# Fitting a minibinder to a truncated hemoglobin

The binder covers a mostly helical face of a group 1 truncated hemoglobin from Steroidobacteraceae, where small alanines lie among tyrosines, asparagines and charged side chains. It is a 77-residue minibinder that meets this surface mainly with strands and loops.

Target sequence: MNIRKLSRTLLAATLLFAGAVAHAEESLYAQIGGEPKLRASVDKLVEIMLVDERINFTFAETDLAKFKGLLYDQICELTGGPCKYTGRDMIESHKKLNTTNEQFNALAEDLYKAFDEVGVPYRLQNRVMALLAPMQPQVVDKVPLPK

Starting binder: MSKPQLFIVPRDKPPPDEDDEDYLEVTTDDGVVIEVANKKGKAVRVFLSKERLASNMTIEEKRELAREALKEYEKRQ

Predicted starting complex, target first:
């Protein structure tokens, strides 16, 4: 094997490395449609939850514009987007809320409906929810997540 | 170990195209979202935290665990 074949092998390895970088750029955030789709999803969620009698009374004192911004940042960061969640500890932010498991599930159901109405593909909705579901103990039971 | 928390979300929309089974199980580092049918035939999404999952569980084993979790949840309603 001559040195020229070895050089071509190194170039092929470089191309494979560049291909790996390209795969890293397809975040779940990008797959769901990035900022426009995620903002539309959060806006739709708020519309749905405000008419959902199971949970709408829990938001009576909520600054909805702030809630939308924090939820957007949270999902954006969890899904590999460019955002940083700047809200404090989930336990601290839910201290005044007596959120039940049923109310958490109702909010999650409304988020699925929002994703459906905005056109987020069904399996991607489940991927987002698999990232959010571990927060349930912090919201309902006020128990820190395991390391 | 404390019991993992369950995230059980009913679904009113029919399932996607029956040739696409990727929606049946979605795994992350923290656990799995998996769809099972309840006794009324409705699709229900169940989250099983990773602490409930043994290594090398088959999809059928995960579905059975999810059905048992759903049954326990329904008893507490």

All structures and outcomes here are computed predictions, and none comes from an experiment. Each candidate adds mutations to the running best, initially the starting binder.

1. Binder V9, on strand 1, rests against target A108, E109 and Y112, while loop residue E51 grazes target P146. Should V9H with E51L be considered a gain-of-binding variant? No, it is predicted to lose binding. No reliable pose emerges. Histidine may fit valine's space poorly, but the mutations cannot be separated.

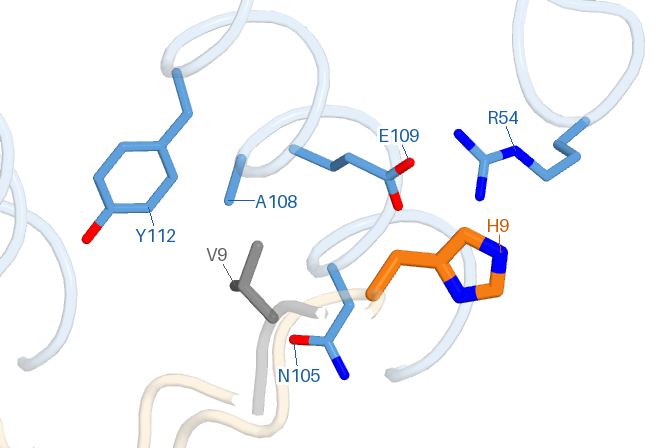
V9H beside target A108, E109 and Y112, with the old side chain gray, the new one orange and target residues blue. Dashes in these pictures mark polar contacts in a single prediction; only those that persist from model to model count as bonds in the text.

2. On strand 4, binder F47 lies against target A133 and P134. Would F47K make it bind any differently from the running best? Yes, far more weakly, the prediction says. The binder has no dependable placement, probably because charged lysine is a poor cover for this nonpolar patch.

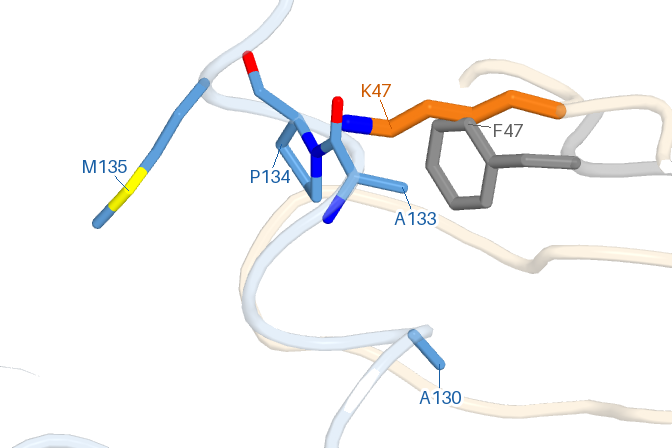
F47K near target A133 and P134.

3. Binder V33, on strand 3, touches target N126 and A130. Binder R45, on strand 4, meets target Y112 and Y122 and hydrogen-bonds to N126. Is V33P with R45K harmful or helpful? Very harmful to predicted binding. The pose is uncertain. Proline lacks a backbone NH and could disrupt the strand, though lysine may contribute.

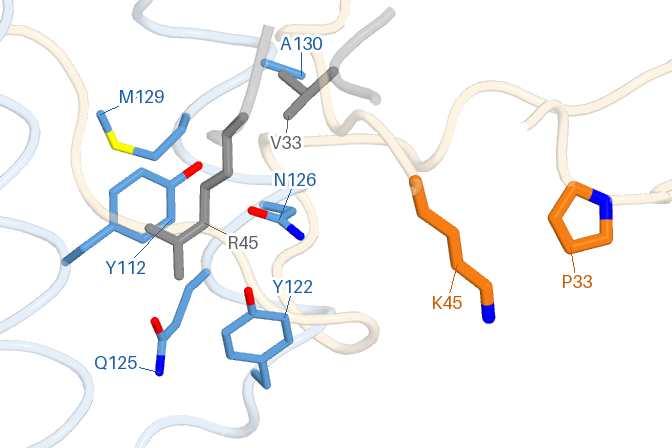
V33P and R45K with target Y112, Y122, N126 and A130.

4. On strand 1, binder F7 nestles among target F104, N105, A108, M129 and A133. Binder V9 and R45 touch target Y112, and the binder's loop residue R11 hydrogen-bonds to target Y122. What do F7M, V9Y, R11M and R45F do to complex formation? It is predicted to be disfavoured. With several side chains reshaped and no trustworthy pose, the cause stays open.

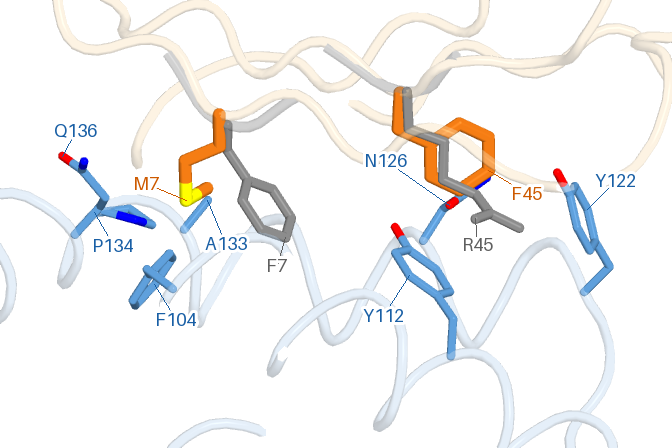
F7M and R45F with target F104, Y112, Y122 and A133.

5. In the binder's loops, Q5 contacts target P137 and D141, and D30 touches target P134. Binder E35, on strand 3, hydrogen-bonds to target Y122, and binder F47 covers target A133 and P134. Do Q5M, D30Y, E35D and F47L render the binder less effective? Yes, its modelled binding is far weaker. No clear pose results. Shortening E35 or removing the F47 ring could each matter.

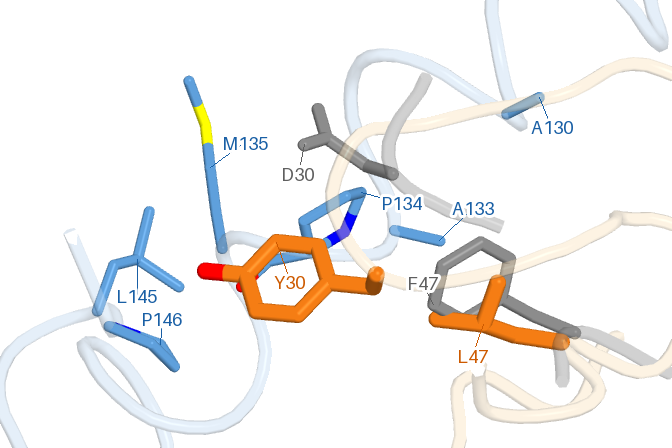
D30Y and F47L near target A133 and P134.

6. Binder E35 leans on target Y122 as well as hydrogen-bonding to it. True or false: E35Q alone strengthens binding? False; predicted binding gets much weaker. The complex has no convincing arrangement. Glutamine keeps the size but drops the charge, so charge may matter in this setting, perhaps to balance binder R45.

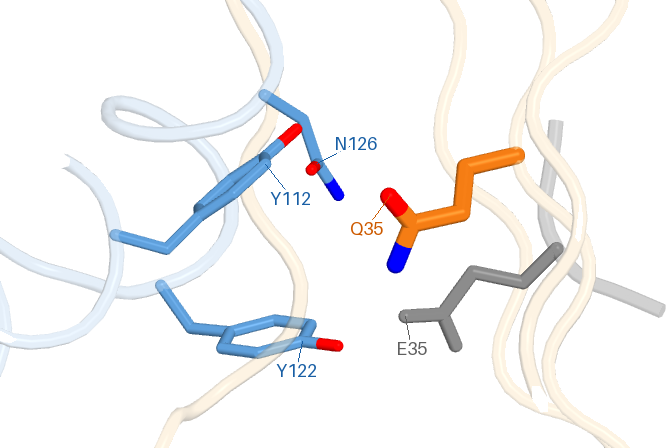
E35Q with target Y112, Y122 and N126.

7. Binder loop residue D22 brushes target R123, while binder R45 spans target Y112, Y122 and N126. Should D22E with R45E be considered a gain-of-binding variant? Yes, it gains predicted binding and becomes the running best. The pose shifts, and E22 lies against target R123 with a backbone hydrogen bond. Binder E45 keeps the Y112 contact and hydrogen-bonds to Y122, while binder R11 trades its own Y122 bond for target Q125 and Y112. This rearrangement may explain the gain, but neither mutation is isolated.

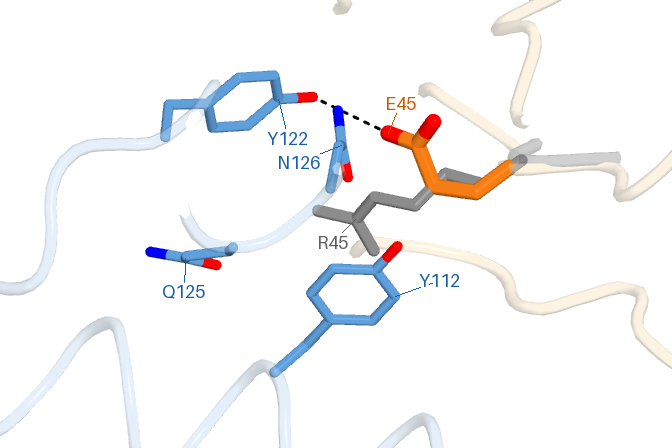
R45E among target Y112, Y122, Q125 and N126.

8. Binder V33 sits against target N126 and A130. Would V33L make it bind any differently? Yes, it is expected to bind far more strongly, and this becomes the running best. Leucine keeps those neighbours and reaches target M129, plausibly filling a hydrophobic space that valine leaves open.

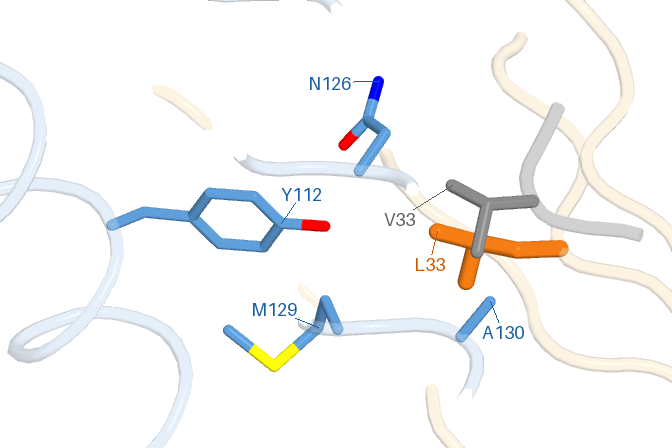
V33L with target N126, M129 and A130.

9. Binder loop residue L6 makes a backbone hydrogen bond to target N105. Is L6V harmful or helpful? Harmful, by the prediction. V6 holds no lasting contact, and binder V9 also loses touch with N105. Valine branches close to the backbone, which may disturb how this segment lies.

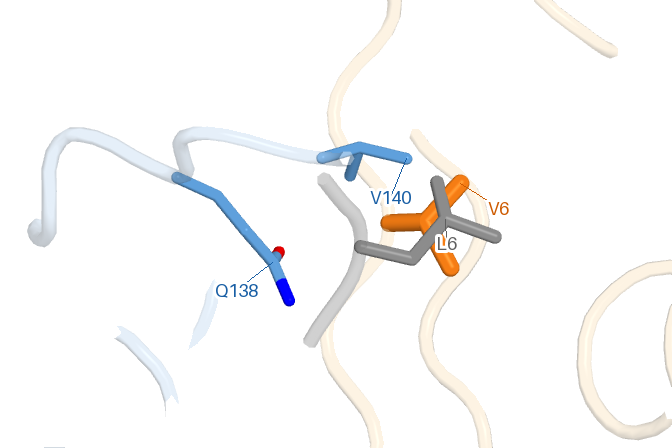
L6V with target Q138 and V140.

10. Binder Q5 now rests on target N101. What does Q5N do to complex formation? It is predicted to leave it essentially unaffected, so the running best stays. The shorter asparagine has no persistent partner, suggesting that this contact contributes little.

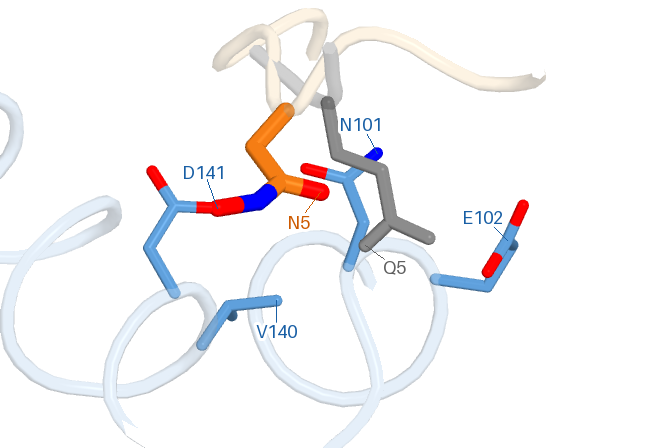
Q5N near target N101 and V140.

11. In the binder's loops, P4 has no regular partner, Q5 touches target N101, K13 pairs with target D116 and touches Y122, and Y23 meets target R123. Do P4E, Q5N, K13R and Y23V render the binder less effective? No, predicted binding improves, and all four enter the running best. E4 skims N101, N5 meets target V140, and R13 preserves lysine's contacts. V23 adds Y122 and a backbone hydrogen bond to target N126, while binder L6 gains one to target Q136. The loops may sit better, though no single mutation earns the credit.

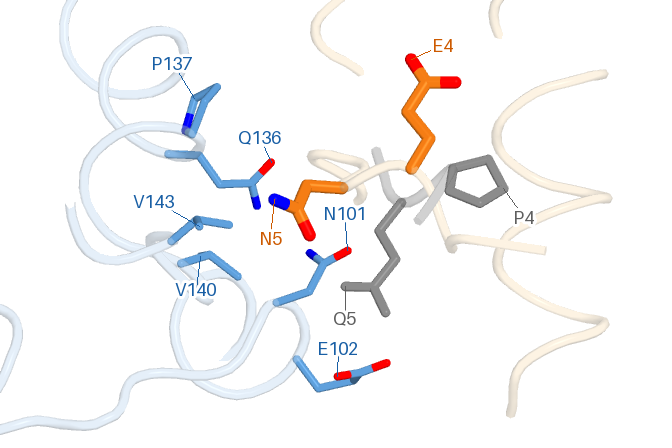
P4E and Q5N near target N101, Q136 and V140.

12. Binder L6 now makes backbone hydrogen bonds to target N101, N105 and Q136, and binder D30 touches target P134. True or false: L6T with D30G strengthens binding? False; computed binding gets weaker. T6 touches N101 without bonding to it, G30 loses P134, and binder Y73 loses its bond to N105. Threonine branches like valine and may share its problem, but glycine could also loosen its own loop.

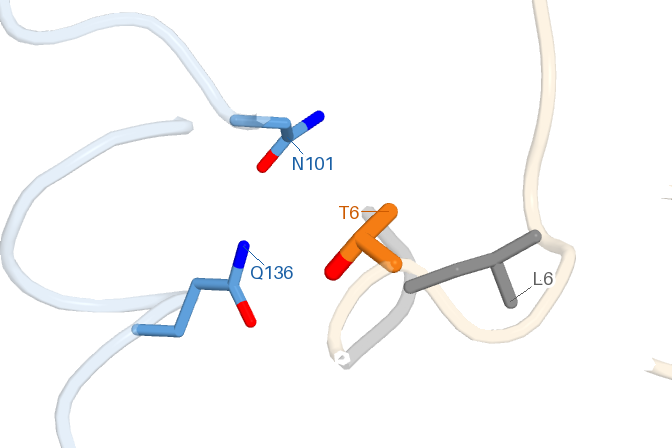
L6T beside target N101 and Q136.

13. Binder E35 still touches and hydrogen-bonds to target Y122. Should E35M be considered a gain-of-binding variant? No, it is predicted to be neutral and is not kept. M35 makes no stable contact, but binder P15 meets Y122 and binder E45 bonds to target N126. The contrast with E35Q may arise because position 45 now supplies a negative charge.

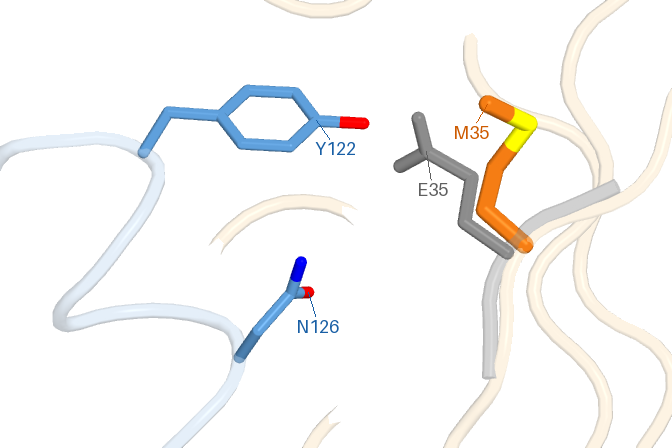
E35M beside target Y122 and N126.

14. Binder P10, on strand 1, touches target E109. Binder R13 pairs with target D116, while binder V23 and F47 cover target Y122 and R123, and A133 and P134, respectively. Would P10M, R13Y, V23A and F47Y make it bind any differently? Yes, more weakly in the model. M10 makes a backbone hydrogen bond to E109 and Y47 keeps its patch, but Y13 loses the salt bridge and A23 retains only R123. Those losses are plausible causes, though neither is tested alone.

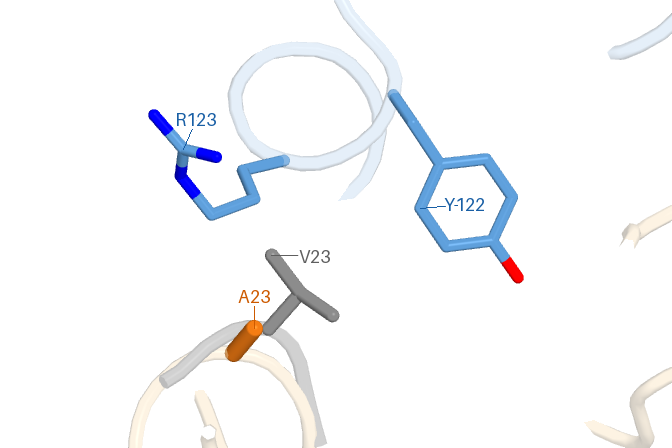
V23A with target Y122 and R123.

15. Binder L33 contacts target N126, M129 and A130. Is the reversion L33V harmful or helpful? Harmful to expected binding. Valine falls short of M129, supporting the idea that leucine's reach matters.

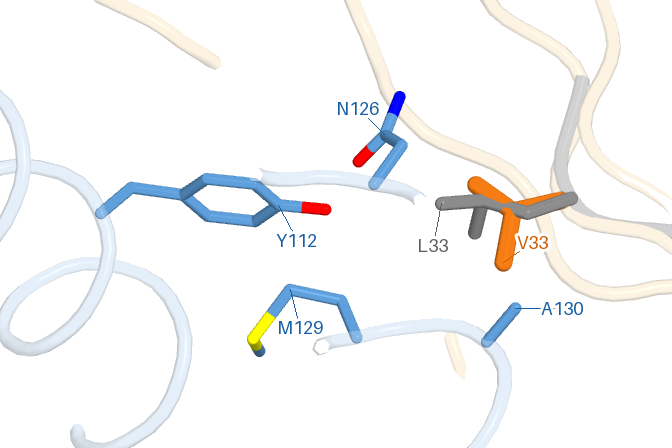
L33V near target N126, M129 and A130.

16. Binder E35 and E45 both hydrogen-bond to target Y122, and the latter touches target Y112. What do E35K and E45N do to complex formation? It is predicted to be strongly disfavoured. The binder shifts, K35 finds no lasting partner, and N45 bonds to target Y112 and N126 instead. Removing both acids may leave Y122 poorly held, and the added positive charge could also hurt.

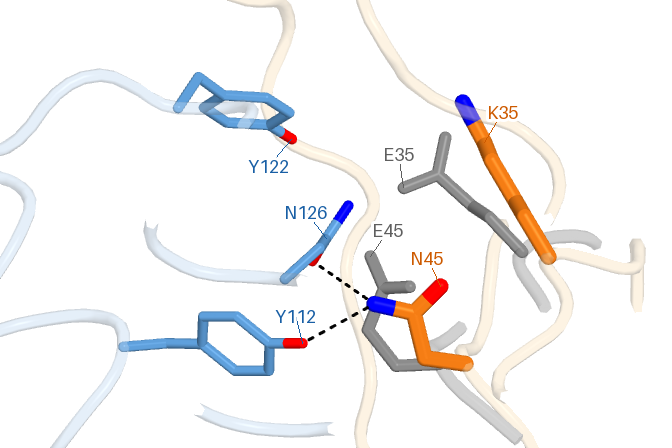
E35K and E45N with target Y112, Y122 and N126.

17. Binder N5 lies against target V140. Does N5Q render the binder less effective? No; it is predicted to bind about equally well, and N5 stays. Glutamine reaches both target N101 and V140, again suggesting that either amide serves. Binder V23 loses its backbone bond to target N126 at little apparent cost.

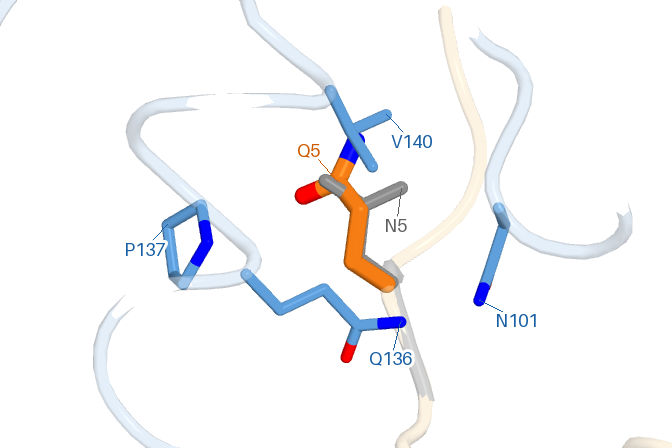
N5Q beside target N101 and V140.

18. Binder L33 covers target N126, M129 and A130, while binder E45 engages target Y112 and Y122. True or false: L33F with E45A strengthens binding? False; modelled binding gets far weaker. F33 keeps the same neighbours, and A45 retains Y112 but loses the Y122 bond. On strand 2, binder V26 and T28 lose target N126 and A130, respectively. A bulky ring, the missing acid or both could be responsible.

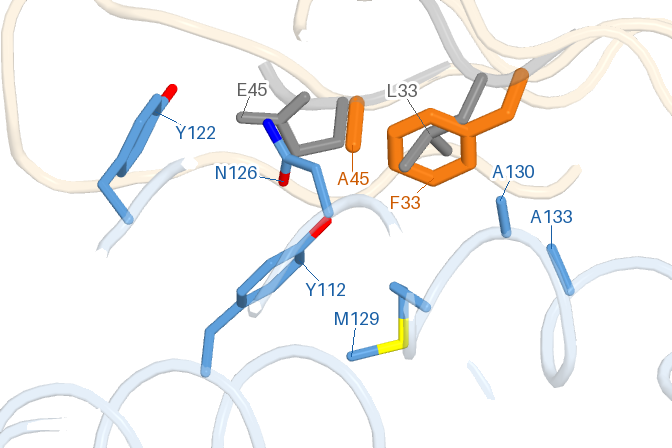
L33F and E45A with target Y112, Y122, M129 and A130.

The overall best is candidate 11, which carries P4E, Q5N, K13R, D22E, Y23V, V33L and R45E. It is predicted to bind far better than the starting design, with a confidently modelled interface.

Final binder: MSKENLFIVPRDRPPPDEDDEEVLEVTTDDGVLIEVANKKGKAVEVFLSKERLASNMTIEEKRELAREALKEYEKRQ

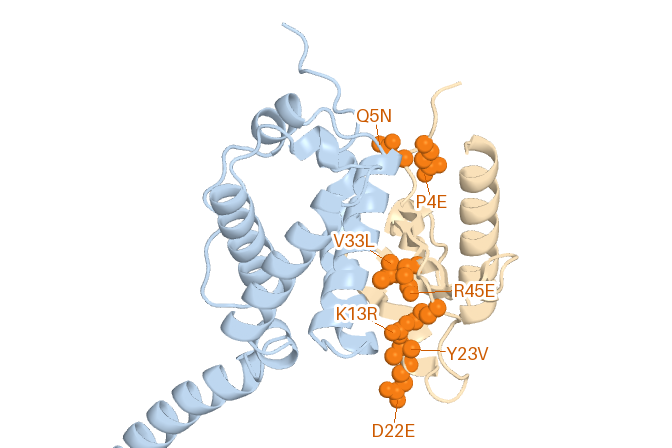
The final complex, with the target pale blue, the binder pale orange and side chains that differ from the start as orange spheres.

For this target, the predictions favour nonpolar cover from M129 to P134. The clearest preference is leucine at binder position 33, which reaches target M129. Binder F47 covers target A133 and P134, while binder F7 and V9 sit around target A108, although these last two are never mutated alone.

Around target Y122, the predictions favour glutamate at binder position 45, with position 35 tolerating methionine once that acid is present. They also lean toward a positive residue at binder position 13, facing target D116, and valine at binder position 23, though support at 13, 23 and 45 comes from combined mutations. Binder position 6 prefers leucine, whose backbone meets target N105, and position 5 accepts either amide. The binder changes they discourage are lysine at 47, valine at 6 and removal of both acids facing Y122, along with, less certainly, proline or phenylalanine at 33.